The target is a histidine triad nucleotide-binding protein from Bacillota, or possibly one domain of it.

Target sequence: MENCLFCKFVSGEIPVNKVFENDDFIVIRDIAPEAKNHFLVIPKKHYKFLAEMTDDDAAILARIFKKIPELKDELELENGYRIVINQGDDACQTIPHLHIHVLSGEKMGWDPSGNKAK

Starting binder sequence: SKVRHYRAAFASDLNPEERYLARFAVKQMEQVAEENVEENEEIEEIYYEFIEGGLAEIGVKKNKKGEFVFSKEQLDAAVELYLEFLKRVEEANQ

Co-folded model of the target and the binder:
């Protein structure tokens, strides 16, 4: 297990409220939400970039994407949601642990280069 | 709102992950308090005891903008403060 902050959330070294947890991942709320609901889906296995994943690691992402719509009520997805994965400095990836943003609960504009890039 | 919102600021020695941790300590206490204060008014007192009093006790000061300024040496103590805050909230909700 790596020393990054999200690894500490996964291990429980730093307790956080988990909206959902299974063997593959946890879901927590973002500390600075960009929408009414802003969740982080965090794979338990540590890797930083999509490019680092083995085929087995990619299977974890497939299970995550399959599971997200099943969490419709927990994440308030019924009227639509946006999934974002930031990769590298230009995309504002500040924590070196792959994580998936899920934004929901309000009407959102289309602005992939706007203030949300911070 | 009964829960005042604060921002973190950083001494120049923090890397981006350490800055996120400082923001996490502040914002997570705020989020936990907001989630609990309507059901248990004691949480408001606990929140200010920790966010105002506790951060001051570990040496975190506010700048002129009212932002809590963290140095690298204070991060471990900030995490411990957060853990104690969670314990106090849990006890208050029993």
């Amino acid at each position: 297990m790596e020393n990054c902050l999200f690894c500490k959330f996964v291990s429980g070294e730093i307790p956080v409220n988990k909206v959902f947890e299974n063997d593959d991942f946890i879901v927590i709320r973002d500390i600075a939400p960009e929408a009414k609901n802003h969740f982080l889906v965090i794979p338990k296995k540590h890797y930083k970039f999509l490019a680092e994943m083995t085929d087995d690691d990619a299977a974890i992402l497939a299970r995550i994407f399959k599971k997200i719509p099943e969490l419709k009520d927990e994440l308030e997805l019924e009227n639509g949601y946006r999934i974002v994965i930031n990769q590298g400095d230009d995309a504002c990836q500040t924590i070196p642990h792959l994580h998936i943003h899920v934004l929901s609960g309000e009407k959102m504009g289309w602005d992939p280069s706007g203030n949300k890039a911070k | 709102s009964k829960v005042r919102h604060y921002r973190a600021a950083f001494a120049s020695d923090l890397n981006p992950e350490e800055r996120y941790l400082a923001r996490f300590a502040v914002k997570q206490m705020e989020q936990v308090a907001e989630e609990n204060v309507e059901e248990n008014e004691e949480i408001e007192e606990i929140y200010y005891e920790f966010i105002e009093g506790g951060l001051a006790e570990i040496g975190v000061k506010k700048n002129k903008k009212g932002e809590f300024v963290f140095s690298k040496e204070q991060l471990d103590a900030a995490v411990e403060l957060y853990l104690e805050f969670l314990k106090r909230v849990e006890e208050a909700n029993q």

All structures and binding outcomes described here are computed predictions, not measurements.

## Design 1: positions 35 and 82

The complex formed with the binder bearing p.Glu35Asp + p.Tyr82His is likely looser than that with the starting binder, the initial reference. In the binder's third helix, Tyr82 rests against target Ile14 and hydrogen bonds to the backbone of target Pro15. The shorter histidine keeps neither interaction. Position 35, in the first helix, makes no lasting contact as glutamate or aspartate, so the lost tyrosine is the more plausible cause, although the two changes are not separated. Neither is kept.

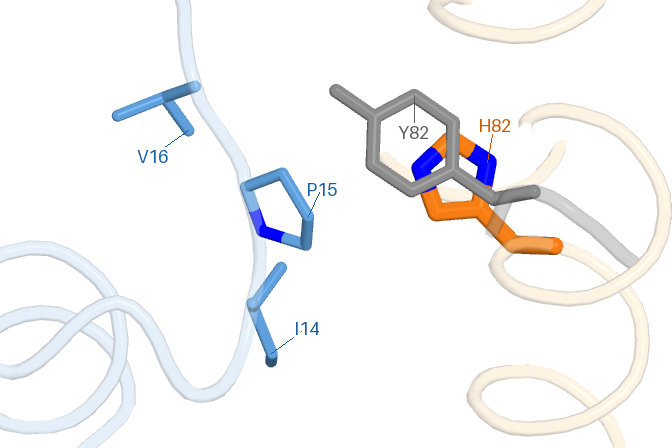
The p.Tyr82His change, with the old side chain in gray, the new one in orange, and target Ile14, Pro15 and Val16 in blue. These views use one predicted model apiece and draw its polar contacts as dashes; the text follows the consensus of the predictions, so the two can differ.

## Design 2: position 35

Should the binder carry p.Glu35Pro, its predicted affinity holds about steady. Neither side chain engages the target consistently. Proline often disturbs a helix because it lacks a backbone amide hydrogen, but any disturbance here seems not to reach the interface. The reference stands.

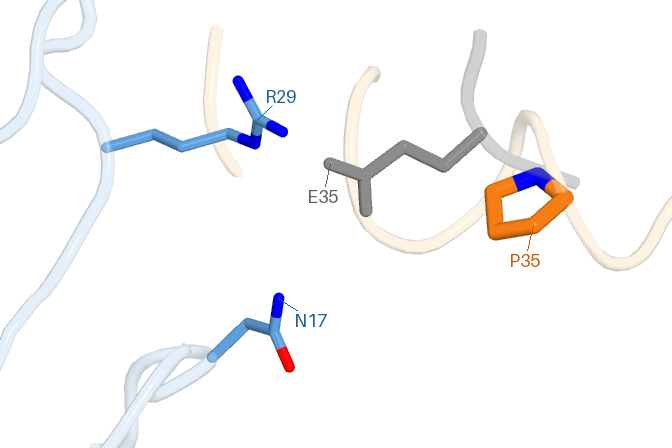
The p.Glu35Pro change, shown with target Asn17 and Arg29.

## Design 3: positions 17 and 79

For binding to the target, p.Glu17Trp + p.Val79Leu is predicted to be harmful. Glu17, in the binder's first helix, hydrogen bonds to the backbone of target Leu5 and lies against Ile95 and Pro96, while Val79, in the third helix, meets target Ile14. The altered binder cannot be placed reliably, so its contacts are unknown. A bulky indole may fit poorly where a carboxylate accepts a hydrogen bond, but the larger leucine could also contribute. Both changes are dropped.

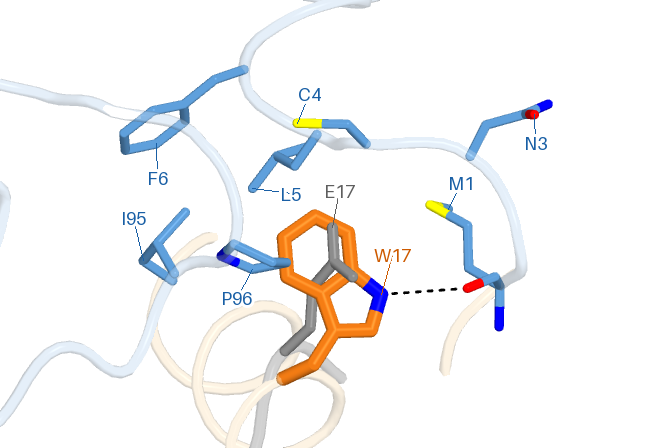
The p.Glu17Trp change, with target residues including Cys4, Leu5, Ile95 and Pro96.

## Design 4: position 20

The binder is modified through p.Tyr20Ser, and its predicted affinity falls. Tyr20 projects from the first helix onto a hydrophobic patch formed by target Leu5, Phe6, Ile31 and Ile95. No dependable arrangement emerges for the variant, but serine is probably too small and polar to cover that surface. The reference keeps its tyrosine.

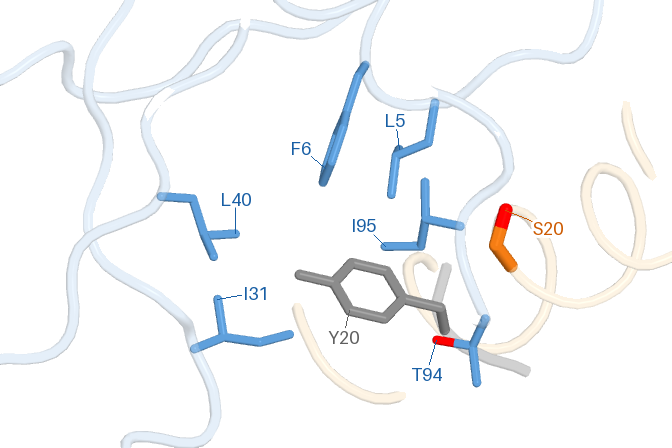
The p.Tyr20Ser change, with target residues including Leu5, Phe6, Ile31 and Ile95.

## Design 5: position 31

The change considered here is p.Gln31Glu: predicted binding holds at about the same level. It adds a negative charge to the first helix with little alteration in shape. Neither residue has a persistent partner on the target, which may explain the indifference. The change is not carried forward.

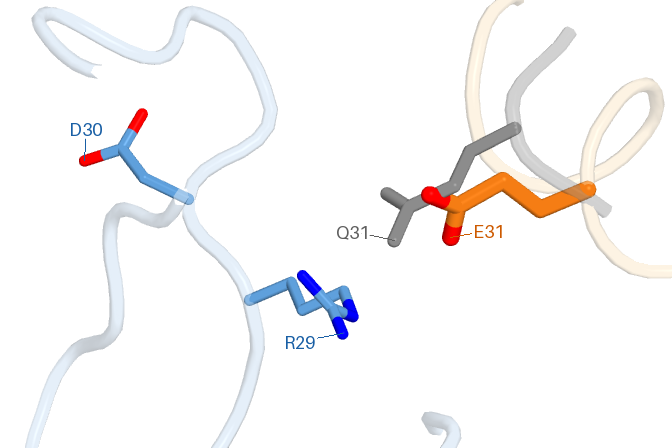
The binder's p.Gln31Glu change, shown with target Arg29 and Asp30.

## Design 6: position 20

With the binder bearing p.Tyr20Glu, the complex is likely far looser than with the reference. The bound position becomes uncertain, as it does with serine, but the penalty is greater. Beyond removing the ring, glutamate would bring a charge against the target's leucine and isoleucine side chains, which offer little to replace the water around a carboxylate. Tyr20 stays.

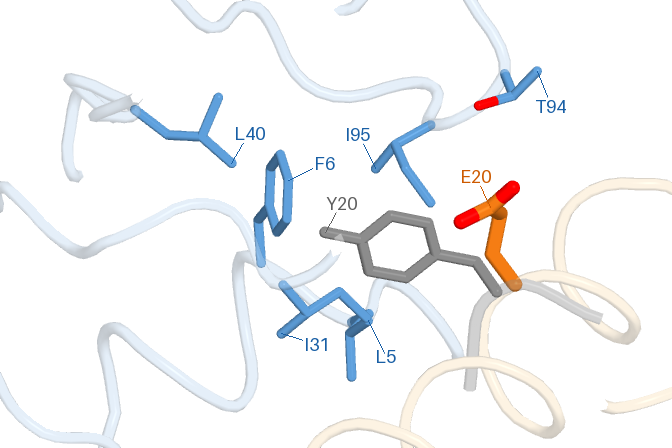
The p.Tyr20Glu change, with target residues including Leu5, Phe6, Ile31 and Ile95.

## Design 7: position 83

Should the binder carry p.Leu83Lys, its affinity is expected to rise sharply. Leu83, in the third helix, touches only target Pro15. Lysine preserves that contact and adds a hydrogen bond to the backbone of target Glu13. Nearby, binder Tyr82 shifts its packing from target Ile14 to Pro15.

Lysine seems to suit this site because its methylene groups can lie along the proline ring while its amino group donates to a backbone carbonyl. Although Glu13 is acidic, the modelled bond is to its main chain and is not a salt bridge. This design becomes the reference.

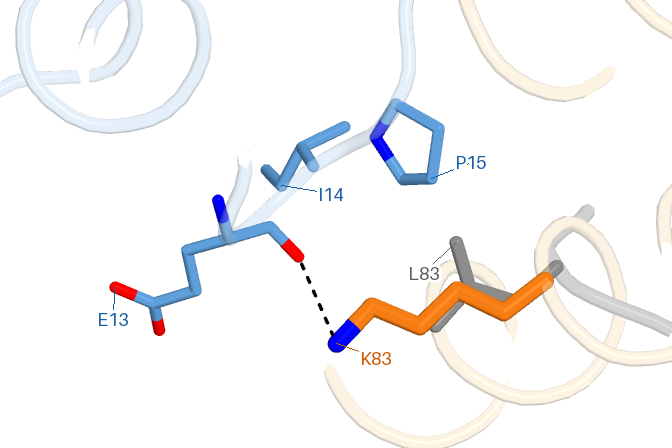
The p.Leu83Lys change beside target Glu13, Ile14 and Pro15.

## Design 8: position 93

For predicted binding, p.Asn93Leu is essentially inconsequential. The residue sits at the far end of the binder's third helix, where neither the amide nor its hydrophobic replacement maintains contact with the target. The reference still carries only p.Leu83Lys.

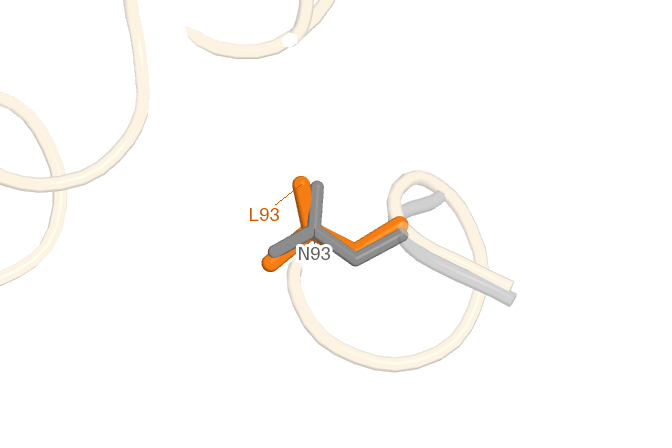
The p.Asn93Leu change, with no target residue close enough to be drawn.

## Design 9: positions 16 and 78

The binder is altered through p.Pro16Gly + p.Ala78Leu, and its computed affinity rises. Pro16, early in the first helix, lies against target Thr94, which glycine only grazes. Position 78, in the third helix, has no regular target contact before or after. Binder Leu21, however, recovers a contact with target Leu5 seen in the starting design.

Contacts at the changed positions do not explain the gain. Glycine may let the first helix settle differently, or leucine may stabilize the binder itself, but neither can be credited alone. Both join Lys83 in the new reference.

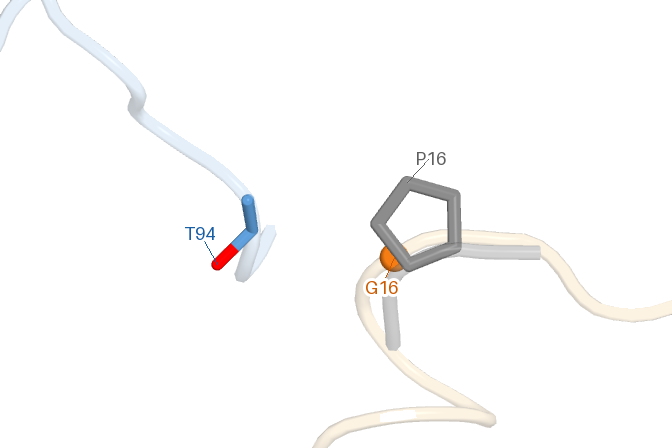
The p.Pro16Gly change beside target Thr94.

## Design 10: positions 17 and 21

The pair examined here is p.Glu17Asn + p.Leu21Val: predicted binding worsens greatly. In the reference, Glu17 touches target Cys4, Leu5, Ile95 and Pro96 and hydrogen bonds to the Leu5 backbone. Asparagine retains only the Pro96 contact. One helical turn along, valine still reaches target Leu5, as Leu21 does. The contacts therefore point toward position 17, without clearing the valine. The pair is discarded.

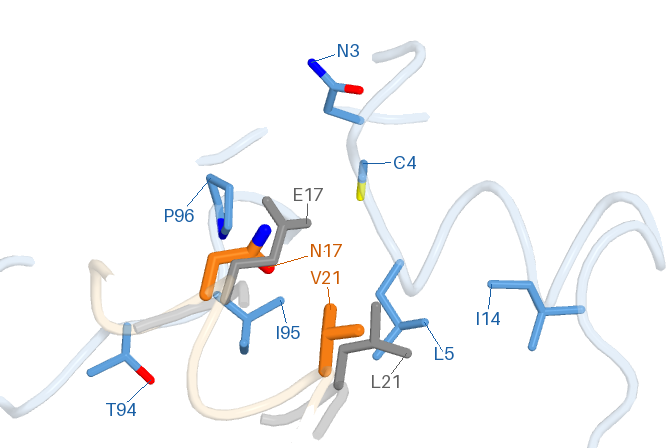
The p.Glu17Asn + p.Leu21Val changes, with target residues including Cys4, Leu5, Ile95 and Pro96.

## Design 11: positions 20 and 24

The complex between the target and the binder bearing p.Tyr20Asp + p.Phe24His is likely much looser than with the reference. These neighboring rings on the first helix cover a broad hydrophobic surface, Tyr20 meeting target Leu5, Ile31 and Ile95, and Phe24 meeting Phe9, Val16 and Ile31. With both replaced, no trustworthy binding geometry is found. Smaller, more polar residues presumably cover this surface poorly, though the share of each is unknown. Neither is adopted.

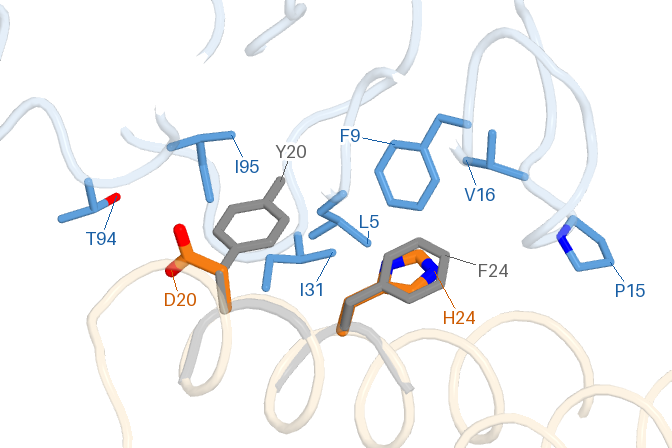
The p.Tyr20Asp + p.Phe24His variant laid onto the reference's pose, with target residues including Leu5, Phe9, Val16, Ile31 and Ile95.

## Design 12: positions 2 and 23

Should the binder carry p.Lys2Leu + p.Arg23Lys, its modelled affinity stays roughly level. Position 2 lies in a loop and engages the target in neither form. In the first helix, Arg23 only brushes target Ile31 and Ala32, whereas lysine settles against Ile31. This exchange preserves the positive charge and appears too modest to matter. The reference is unchanged.

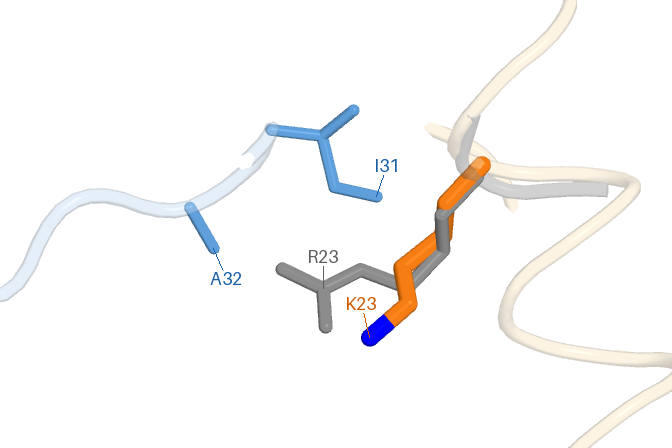
The p.Arg23Lys change beside target Ile31 and Ala32.

## Design 13: positions 20 and 79

For binding to the target, p.Tyr20Arg + p.Val79Leu is predicted to be very harmful. Arginine hydrogen bonds to the backbone of target Thr94 but gives up the tyrosine's contacts with Leu5, Ile31 and Ile95. The losses spread: binder Glu17 no longer nestles against target Leu5 and Ile95, and binder Leu21 also leaves Leu5. Leucine at 79 still meets target Ile14, so arginine is the likelier cause. Both changes are set aside.

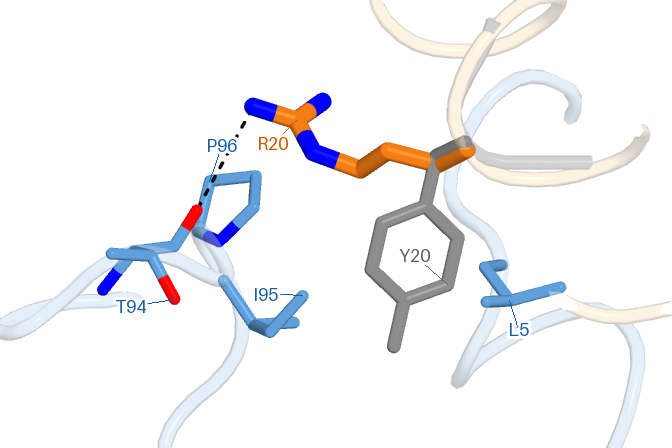
The p.Tyr20Arg change, with the old binder laid onto the new pose, near target Leu5, Thr94, Ile95 and Pro96.

## Design 14: positions 16 and 82

When the binder is modified through p.Gly16Tyr + p.Tyr82Leu, its predicted affinity falls steeply. Tyr16 lies against target Thr94 and Ile95, covering more than glycine does. Leu82 still touches target Pro15, but loses Ile14 and, having no hydroxyl, the backbone hydrogen bond. Elsewhere, binder Leu21 gains target Ile14, while binder Glu17 loses its packing against Leu5. The missing bond, a first helix nudged by the new ring, or both may outweigh the added contacts. The reference is retained.

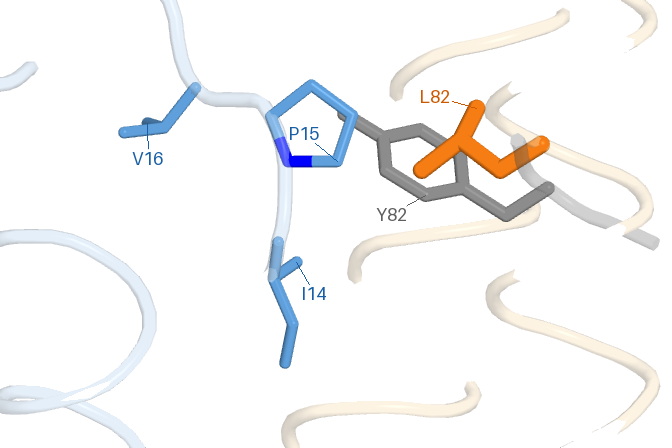
The p.Tyr82Leu change beside target Ile14, Pro15 and Val16.

## Design 15: position 17

Here p.Glu17Asn is considered alone: computed binding worsens greatly. Asparagine keeps target Pro96 and finds a hydrogen bond to the backbone of target Asn3, but loses the bond to Leu5 and the packing against Cys4, Leu5 and Ile95. This change thus suffices for a large loss without the valine of design 10. Glutamate's extra length and carboxylate probably let it span the two target segments more effectively, and it stays.

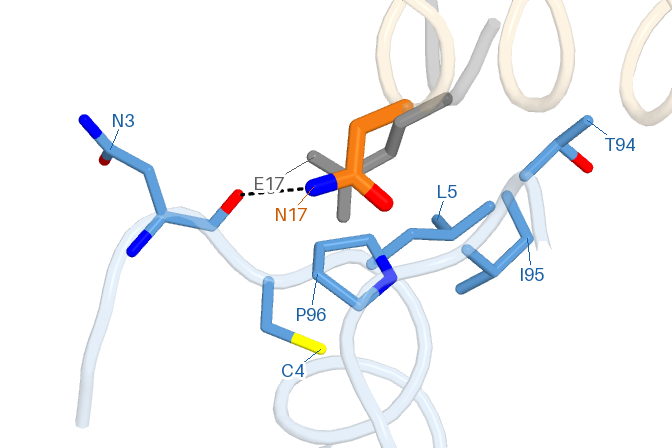
The p.Glu17Asn change, with target residues including Asn3, Cys4, Leu5, Ile95 and Pro96.

## Design 16: position 73

The complex formed by the binder bearing p.Glu73Ser is likely little different from that of the reference. This third-helix position has no sustained target contact with either residue, so its charge and length appear dispensable. The change is not taken up.

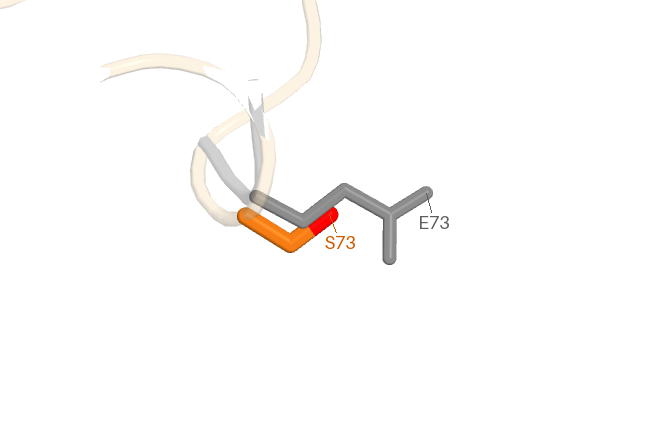
The p.Glu73Ser change, with no target residue near enough to appear.

## Design 17: position 20

Should the binder carry p.Tyr20Asn, its expected affinity falls. Asparagine remains against target Ile95 and hydrogen bonds to the Thr94 backbone, but no longer reaches Leu5 or Ile31. Binder Phe24 picks up target Leu5, while binder Glu17 and Leu21 lose their packing there, and Glu17 also parts from target Ile95. As with arginine, a new polar bond seems a poor exchange for aromatic coverage. Tyrosine is retained.

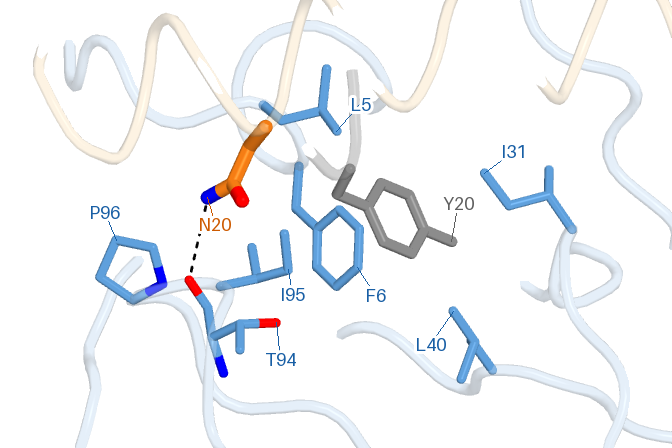
The p.Tyr20Asn change, with target residues including Leu5, Ile31, Thr94 and Ile95.

## Design 18: positions 20 and 83

For modelled binding, p.Tyr20Phe + p.Lys83Glu is strongly harmful. Phenylalanine preserves the ring's contacts with target Leu5, Ile31 and Ile95 and adds Phe6 and Phe9. Glu83 still touches target Pro15 but cannot donate lysine's hydrogen bond to the Glu13 backbone, and it may be repelled by that acidic residue. Position 83 is the more plausible source of the loss, although phenylalanine is not tested alone. Neither change is kept.

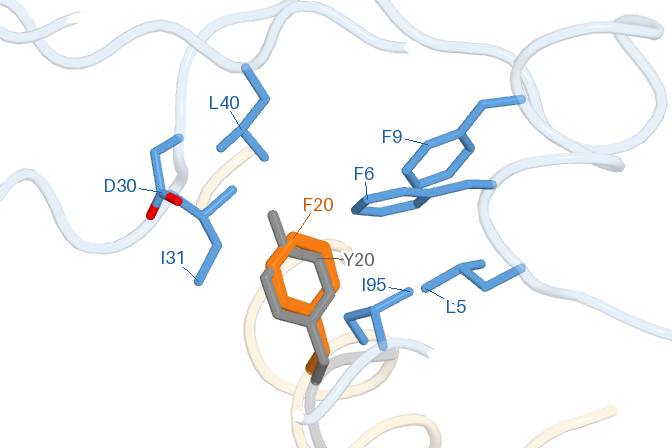
The p.Tyr20Phe change, with target residues including Leu5, Phe6, Phe9, Ile31 and Ile95.

## What the predictions favor

The best of the series is design 9, which carries p.Pro16Gly + p.Ala78Leu + p.Leu83Lys and is predicted to bind far better than the starting binder.

Final binder sequence: SKVRHYRAAFASDLNGEERYLARFAVKQMEQVAEENVEENEEIEEIYYEFIEGGLAEIGVKKNKKGEFVFSKEQLDALVELYKEFLKRVEEANQ

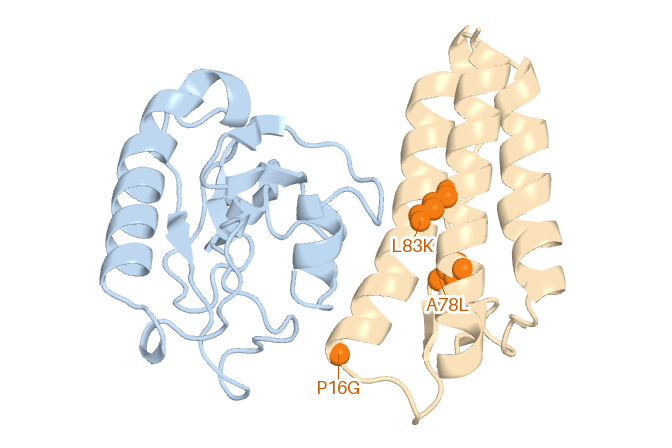
The whole final complex, with the target in pale blue, the binder in pale orange, and the side chains that differ from the start as orange spheres.

The predictions favor a binder that covers the target's hydrophobic side chains while hydrogen bonding to the backbone beside them. On the binder's first helix, this means aromatic rings at 20 and 24, which between them cover target Leu5, Phe9, Val16, Ile31 and Ile95, and a glutamate at 17 that links the target's Leu5 backbone with Ile95 and Pro96. Binder Leu21 and Lys27 add contacts with target Leu5 and Ile31, respectively.

On the third helix, the preferred residues both pack and donate a hydrogen bond: Tyr82 to the backbone of target Pro15, and Lys83 to that of Glu13. The binder's aliphatic Val79 and Leu86 flank them, against target Ile14 and Pro15. Gly16 and Leu78 are supported only as a pair, while binder positions 2, 23, 31, 35, 73 and 93 each tolerate a substitution without evident benefit.

The predictions argue against small polar or charged residues at 20 and against shortening Glu17 to asparagine, even where a new hydrogen bond results. With less certainty, because the evidence comes from paired changes, they also disfavor histidine at 24, removing the tyrosine at 82 and reversing the charge at 83.